Design review of a nanobody against a RelE/ParE family toxin

The site on this target, a bacterial type II toxin-antitoxin system toxin of the RelE/ParE family, poses a problem of mixed chemistry. Its largely helical surface sets hydrophobic side chains among charged and polar ones, and a binder has to cover the former without cutting the latter off from water or a partner. All structures and outcomes here are computed predictions, plausible but not verified by measurement.

The target sequence is MRVFKYRLFEKWAKKQGIIDDDLKKAVFEIENGLCDANLGGHVYKKRISRSGEGKRGAYRILYFMKQGDTIIFAHGFAKNEKDNISKTELEGFKIMAKAFLNLSPVQMNALIDNNTLIGLAND

The starting nanobody is QLQLVESGGGLVQAGGSLRLSCTASGSTLLMGWFRQGPGKEREFVAYIALFVDGTYYADSVKGRFTISRDNAKNTLYLQMNSLKSEDTAVYYCAAFSDVDDTYSLVWGKGTRVTVSS

Here is the predicted structure of the unmutated complex.
């Protein structure tokens, strides 16, 4: 499965100290059918923890998924900042998911080349 | 700070047409139109994804409304044909923006469309 970070998600994750290894763990769990919520329109929510914080599960992320094909980490927030996303915000994320998950190979490569979509680091 | 300014609303007879405009003050990822009828929640109408050739419509407006953009003018359009009384609403331009590394949904002030029988 191909895995990407939307550039704004990448900036947020870096500010929180969330590293690609934390996201690789989340990908493994997602591939094994674990998510907190399926919000419809290929938008999913999952709790994650930063390495070294132990048991908190302090962060929530939204990701777009086309099963067996693509995961895009799109948005994140700390538990204490926001309880949930609004209906209007969710409509926006569903539109974003549809746009990103339906990119042609040429469009996808252009977004990778200009760092709008960023892969996970190889370790 | 992204700003959106709508125009083009007005009073029109059923079966008529209007074109709404929305000018953005900065860079956007996705732009679209939403509407709010009397006593109703704000609902999706149409959007355009700015980095792909992708337009999307609510079922209630497919075939009657056309969304488009003039990149040179940074302006989003909604051509509304075959208008019905149920299209009466305040129409809001909306954009997803990542300016200043802040992901946000930004709304315009709205433009009123009234469709008379």
């Amino acid at each position: 499965m191909r895995v990407f970070k939307y550039r704004l998600f990448e900036k947020w994750a870096k500010k929180q100290g969330i590293i690609d290894d934390d996201l690789k763990k989340a990908v493994f769990e997602i591939e094994n059918g674990l998510c907190d919520a399926n919000l419809g329109g290929h938008v999913y929510k999952k709790r994650i923890s930063r390495s070294g914080e132990g048991k908190r599960g302090a962060y929530r992320i939204l990701y777009f998924m086309k099963q067996g094909d693509t995961i895009i980490f799109a948005h994140g927030f700390a538990k204490n900042e926001k309880d949930n996303i609004s209906k209007t915000e969710l409509e926006g994320f569903k539109i974003m998911a549809k746009a990103f998950l339906n990119l042609s190979p040429v469009q996808m490569n252009a977004l990778i080349d200009n760092n709008t979509l960023i892969g996970l680091a190889n370790d | 700070q992204l700003q959106l300014v709508e125009s083009g609303g007005g009073l029109v007879q059923a079966g008529g047409s209007l074109r709404l405009s929305c000018t953005a003050s900065g860079s956007t990822l996705l732009m679209g139109w939403f509407r709010q009828g009397p006593g109703k929640e704000r609902e999706f109408v149409a959007y355009i994804a700015l980095f792909v050739d992708g337009t999307y419509y609510a079922d209630s407006v497919k075939g009657r409304f056309t969304i488009s953009r003039d990149n040179a003018k940074n302006t989003l359009y909604l051509q509304m044909n075959s208008l019905k009384s149920e299209d009466t609403a305040v129409y809001y331009c909306a954009a997803f923006s990542d300016v200043d590394d802040t992901y946000s949904l930004v709304w315009g002030k709205g433009t009123r469309v009234t469709v008379s029988s």

Numbering runs sequentially along each chain and follows no antibody scheme. Target residues are marked as such, and all others are the nanobody's. Each step applies its swaps to the baseline, the best design so far.

Step 1 is S104G, at a CDR3 serine with no lasting hold on the target. The swap is predicted to neither help nor hurt binding, and the baseline stands. Glycine finds no partner either, and although a few contacts lapse elsewhere, the serine side chain appears dispensable.

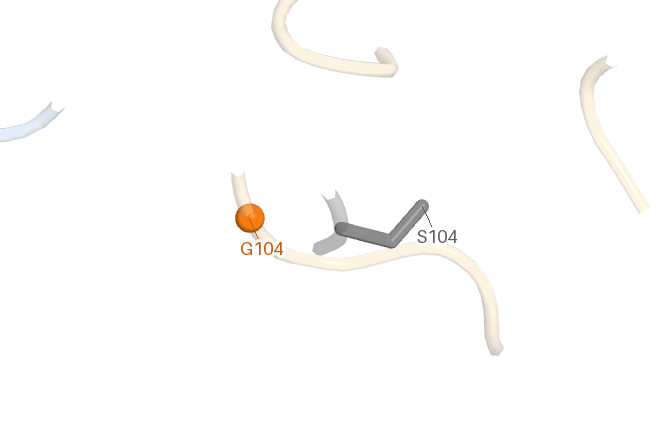
S104G, with the old side chain gray and the new one orange; target residues, blue in close-ups, are too distant to appear here. Only one of the repeated predictions is pictured each time, with dashes for its possible hydrogen bonds; only those that persist from model to model count as bonds in the text.

Step 2, Y56K/L105S, replaces a tyrosine lying against target K98 and a leucine resting on target T88. Think of the pair as a large downgrade to predicted binding. No reliable bound arrangement emerges. Lost nonpolar packing may be responsible, but the two swaps cannot be separated.

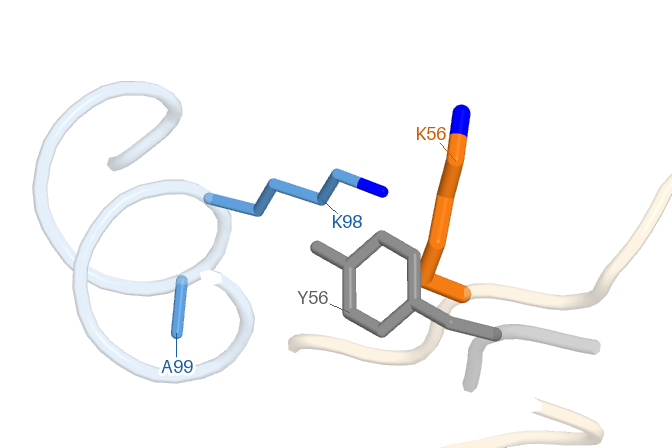
Y56K beside target K98 and A99.

Step 3, V52L, lengthens a CDR2 side chain that touches target L103 and Q107. The model flags it as probably looser than the baseline. The variant cannot be placed with confidence, so contacts offer no explanation.

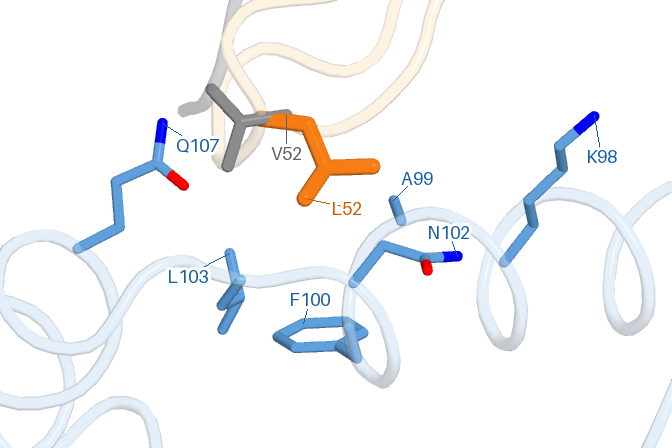
V52L laid onto the baseline's pose, with target K98, A99, F100, N102, L103 and Q107.

Step 4, L29A/F96L, shrinks a CDR1 leucine that grazes target Y6 and a CDR3 phenylalanine that grazes target F93. Evaluated together, the swaps hurt predicted binding. The docking becomes uncertain, and either change could be the cause.

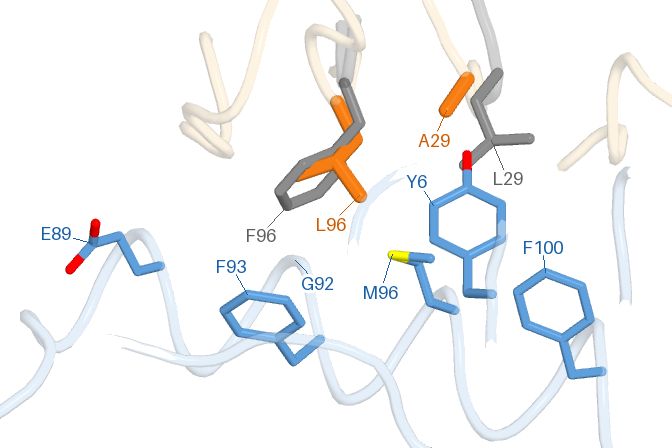
L29A and F96L, with target Y6, E89, G92, F93, M96 and F100.

Step 5, L29D, puts an acid in place of that same leucine at the edge of target Y6. This counts as a large upgrade to predicted binding and becomes the baseline. D29 lies against target Y6, hydrogen-bonds to it and forms a salt bridge with target R7, while the nanobody's D98 gives up its own hydrogen bond to that tyrosine. A short carboxylate probably suits a neighboring hydroxyl and positive charge, neither of which leucine can satisfy.

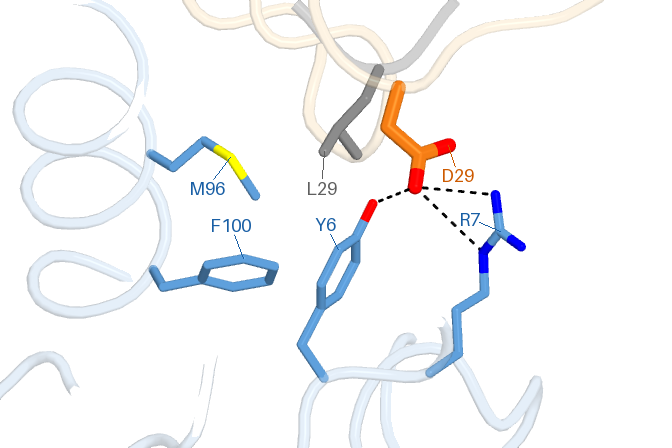
L29D with target Y6, R7, M96 and F100.

Step 6, G54R, adds a long cationic side chain at a CDR2 glycine that has no regular target partner. It is flagged as probably looser in the model and is set aside. R54 hydrogen-bonds to target Q107 and the backbone of target N102, while L30 loses touch with target G92. The new bonds may be too exposed to water to repay a small disturbance elsewhere.

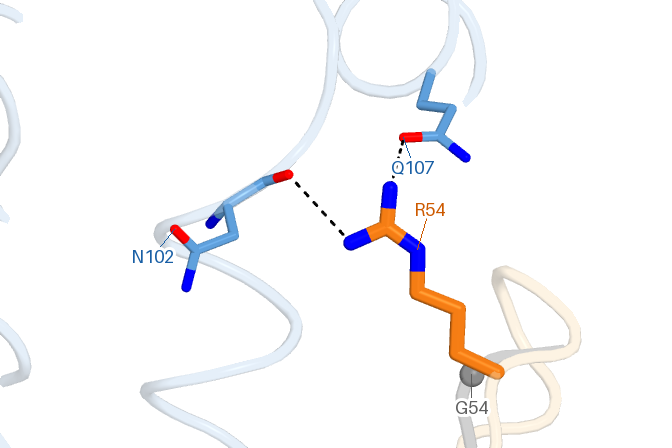
G54R near target N102 and Q107.

Step 7, G54R/L105Q, repeats that swap and also replaces the CDR3 leucine sitting against target T88 and E89. The combination helps computed binding, and both swaps enter the baseline. R54 bonds as before. Q105 keeps the leucine's packing and adds hydrogen bonds to the target's T88 side chain and its T88 and E89 backbone. Since G54R alone ranks worse, the gain points to glutamine, at least alongside R54, probably because its amide satisfies polar groups on this stretch of helix.

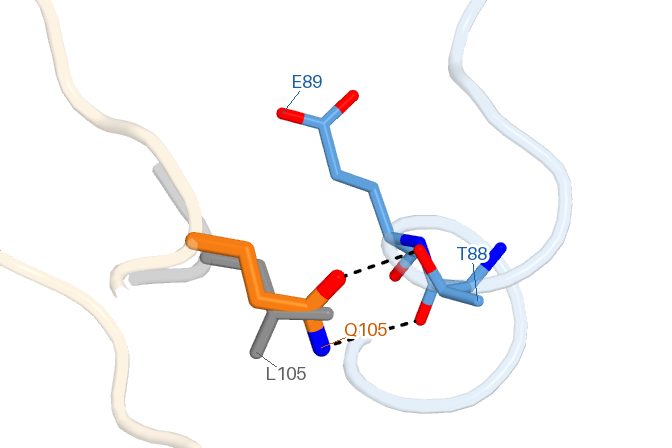
L105Q beside target T88 and E89.

Step 8, R54K/Y103G, exchanges the arginine bonded to target N102 and Q107 and removes a CDR3 ring that covers target Y6, L8 and F93. Treat it as neutral for predicted binding, with neither swap kept. K54 has no stable partner, the G103 backbone hydrogen-bonds to target H75, and F96 now meets target M96. These gains may offset the losses.

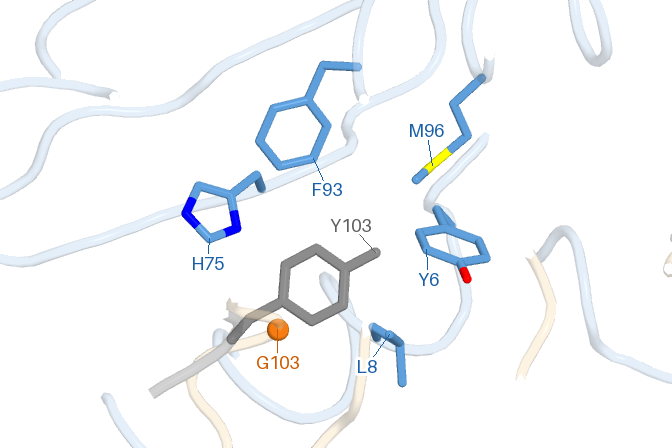
Y103G with target Y6, L8, H75, F93 and M96.

Step 9, F51Y/R54S, adds a hydroxyl to the CDR2 ring nestled among target A99, F100 and L111, and shortens the same arginine. The prediction is for much looser binding than the baseline. Y51 touches target L111 and T116 but leaves target A99 and F100, and S54 engages nothing consistently. The hydroxyl may fit poorly in this hydrophobic patch, though its effect is not isolated.

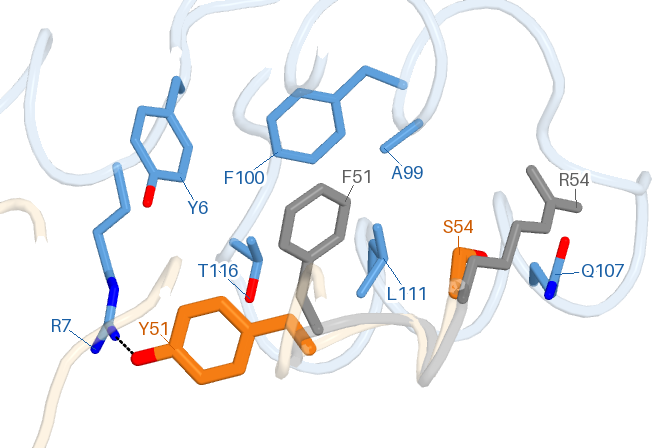
F51Y and R54S, with target residues including A99, F100, Q107, L111 and T116.

Step 10, Y47S/A49W, removes a ring lying on target G92 and I95 and enlarges an alanine that just reaches target A99. The pair badly hurts modelled binding and yields no dependable complex. A gap at position 47 and crowding at position 49 are both plausible causes.

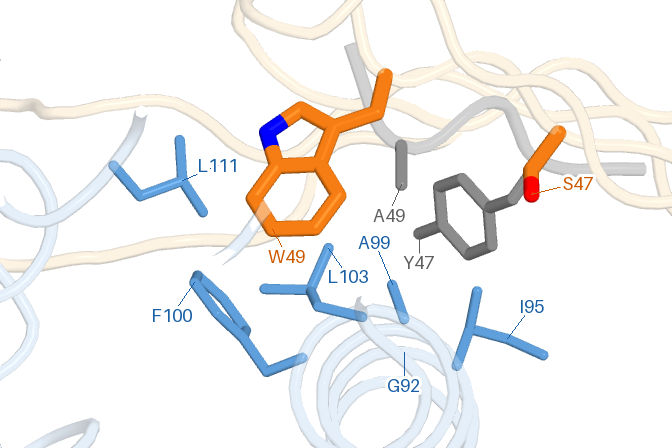
Y47S and A49W, with target G92, I95, A99, F100, L103 and L111.

Step 11, S97P/Y103G, changes a CDR3 serine with no settled contact and again removes the ring over target Y6, L8 and F93. Think of it as an upgrade to predicted binding, with both swaps carried forward. P97 fits against target Y6, L8 and M96, while G103 only brushes target L8. Proline seems to take over part of the tyrosine's surface and may stiffen the loop. It is never tried alone, so it may need the room that glycine leaves.

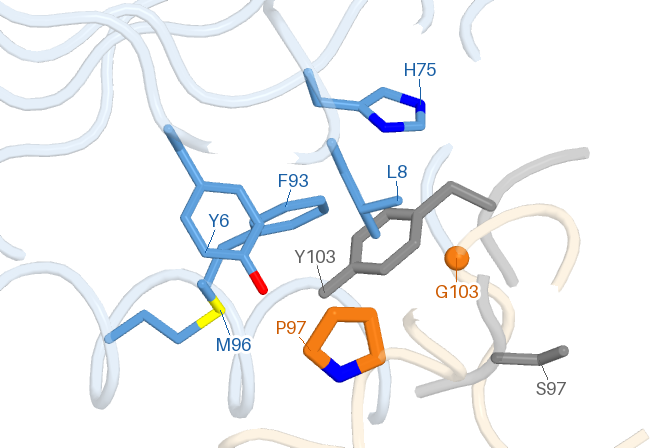
S97P and Y103G, with target Y6, L8, H75, F93 and M96.

Step 12, R54Q, substitutes a neutral amide for the arginine reaching target N102 and Q107. Its predicted binding is probably indistinguishable from the baseline, which keeps R54. Q54 makes no persistent contact, suggesting that the arginine's hydrogen bonds are worth little.

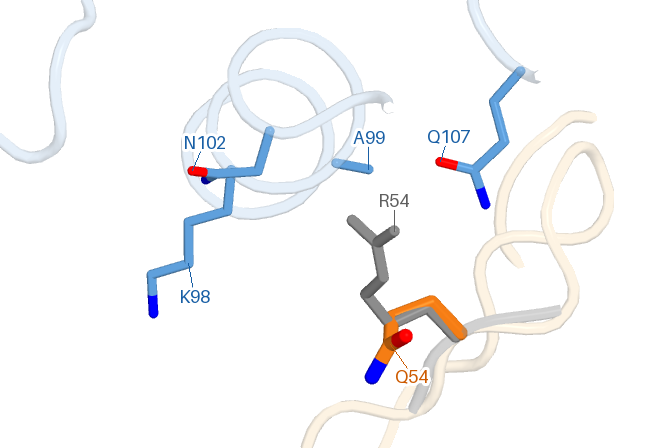
R54Q with target K98, A99, N102 and Q107.

Step 13, V99D/Q105L, replaces a valine leaning on target R7 and reverts the glutamine, which in this baseline only skims target T88 and E89. Evaluated as a pair, they sharply reduce predicted binding. L105 packs against both of those residues and bonds through its backbone to target E89. D99 merely grazes target L8 and K11, forming no salt bridge with target R7. An unpaired acid or the missing amide could each explain the loss.

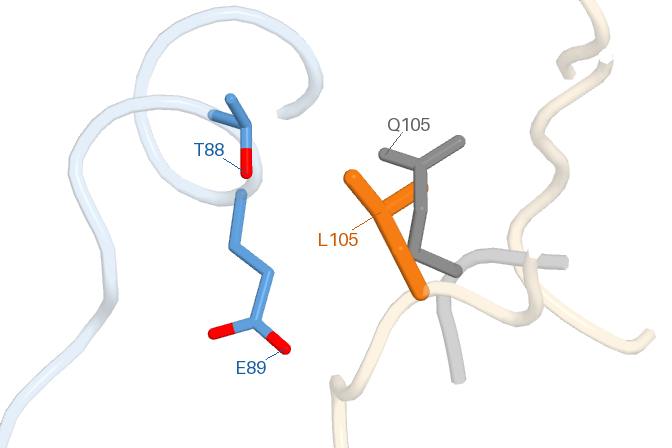
Q105L beside target T88 and E89.

Step 14, F51Y/V99M, alters the ring on target A99, F100 and L111 together with the valine on target R7. This is a large downgrade to computed binding. M99 spreads across target Y6, R7 and L8, but Y51 retains only target L111. The same contacts vanish in step 9, which strengthens the suspicion against the hydroxyl without proving it.

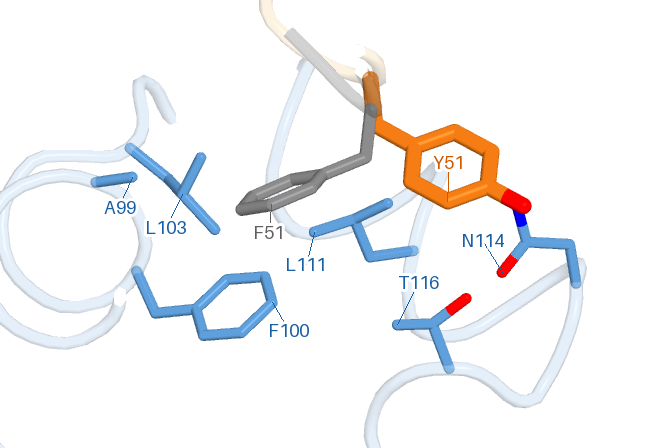
F51Y with target A99, F100, L103, L111, N114 and T116.

Step 15, V52Y/P97T, enlarges the valine beside target Q107 and replaces the proline on target Y6, L8 and M96. The model flags it as probably far looser. Y52 contacts target L103, Q107 and L111 and bonds to the backbone of target Q107, whereas T97 scarcely reaches target L8. L30 and F44 also leave target I95. The added contacts at the edge apparently fail to make up for lost central packing, whichever swap is responsible.

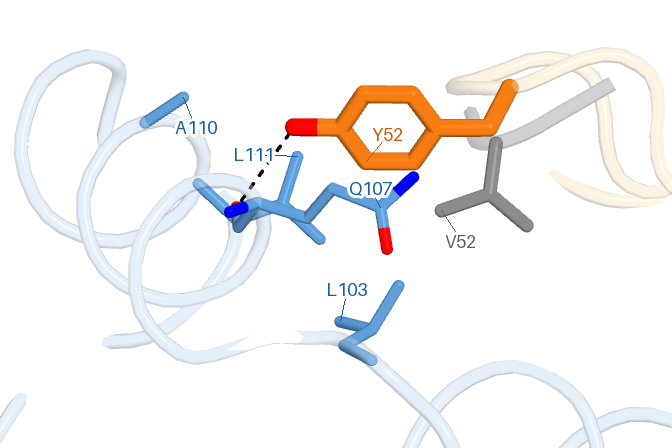
V52Y with target L103, Q107, A110 and L111.

Step 16, D29S, removes the acid that engages target Y6 and R7. The swap hurts predicted binding. Serine keeps a hydrogen bond to target Y6 but loses both the packing there and the salt bridge, suggesting that the hydrogen bond alone does not account for aspartate's value.

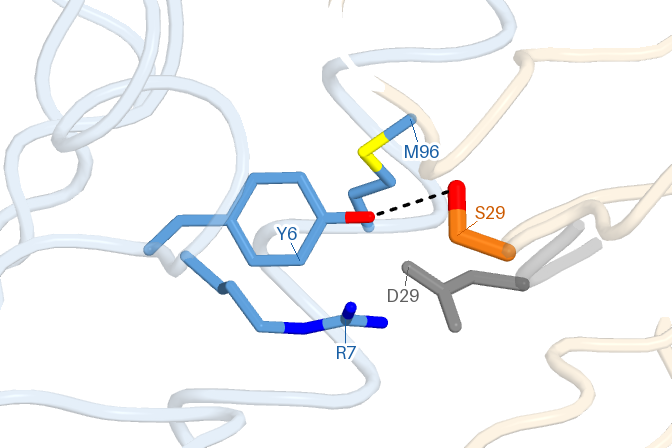
D29S with target Y6, R7 and M96.

Step 17, V52L/Y56E, changes the valine at target Q107 and the tyrosine spanning target I95, K98 and A99. Read it as a large downgrade to predicted binding. E56 forms a salt bridge with target K98 and L52 touches target Q107 and L111, but the nanobody shifts, and L30, F34 and F44 lose contacts. A charge pair may be a poor substitute for broad aromatic packing, although V52L also ranks worse alone in step 3.

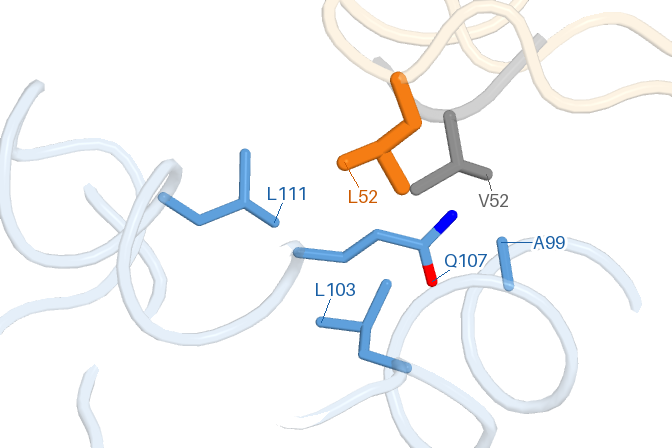
V52L with target A99, L103, Q107 and L111.

The best design overall is the baseline set in step 11. It carries L29D/G54R/S97P/Y103G/L105Q, ranks far above the start in predicted binding and has a confidently modelled interface.

Its sequence is QLQLVESGGGLVQAGGSLRLSCTASGSTDLMGWFRQGPGKEREFVAYIALFVDRTYYADSVKGRFTISRDNAKNTLYLQMNSLKSEDTAVYYCAAFPDVDDTGSQVWGKGTRVTVSS

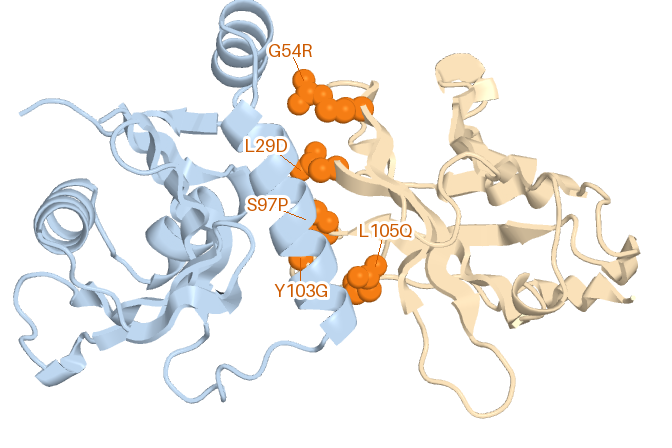
The whole final complex, with the target pale blue, the nanobody pale orange and side chains that differ from the start as orange spheres.

For this target, the predictions favor a hydrophobic center with well-placed polar partners around it. L30, F44, Y47, Y56 and F96 cover the target helix around G92, I95, M96 and A99. F51 supplies a plain aromatic ring for target A99, F100 and L111, and P97, paired with G103, covers target Y6, L8 and M96. The clearest polar preference is aspartate at position 29, facing target Y6 and R7. Elsewhere, E41 pairs with target K87, and F34 and W107 rest on target T88. Glutamine is favored at position 105, although its final contacts are light.

Position 104 appears tolerant, and position 54 accepts glutamine as readily as arginine. The predictions disfavor leucine at position 52 and loss of the acid at position 29. On the weaker evidence of paired swaps, they also disfavor a hydroxyl on F51, bulk at position 49, an acid at position 99, and giving up the rings of Y47, Y56, F96 or P97. They give little support to adding a hydrogen bond or salt bridge at the cost of central packing.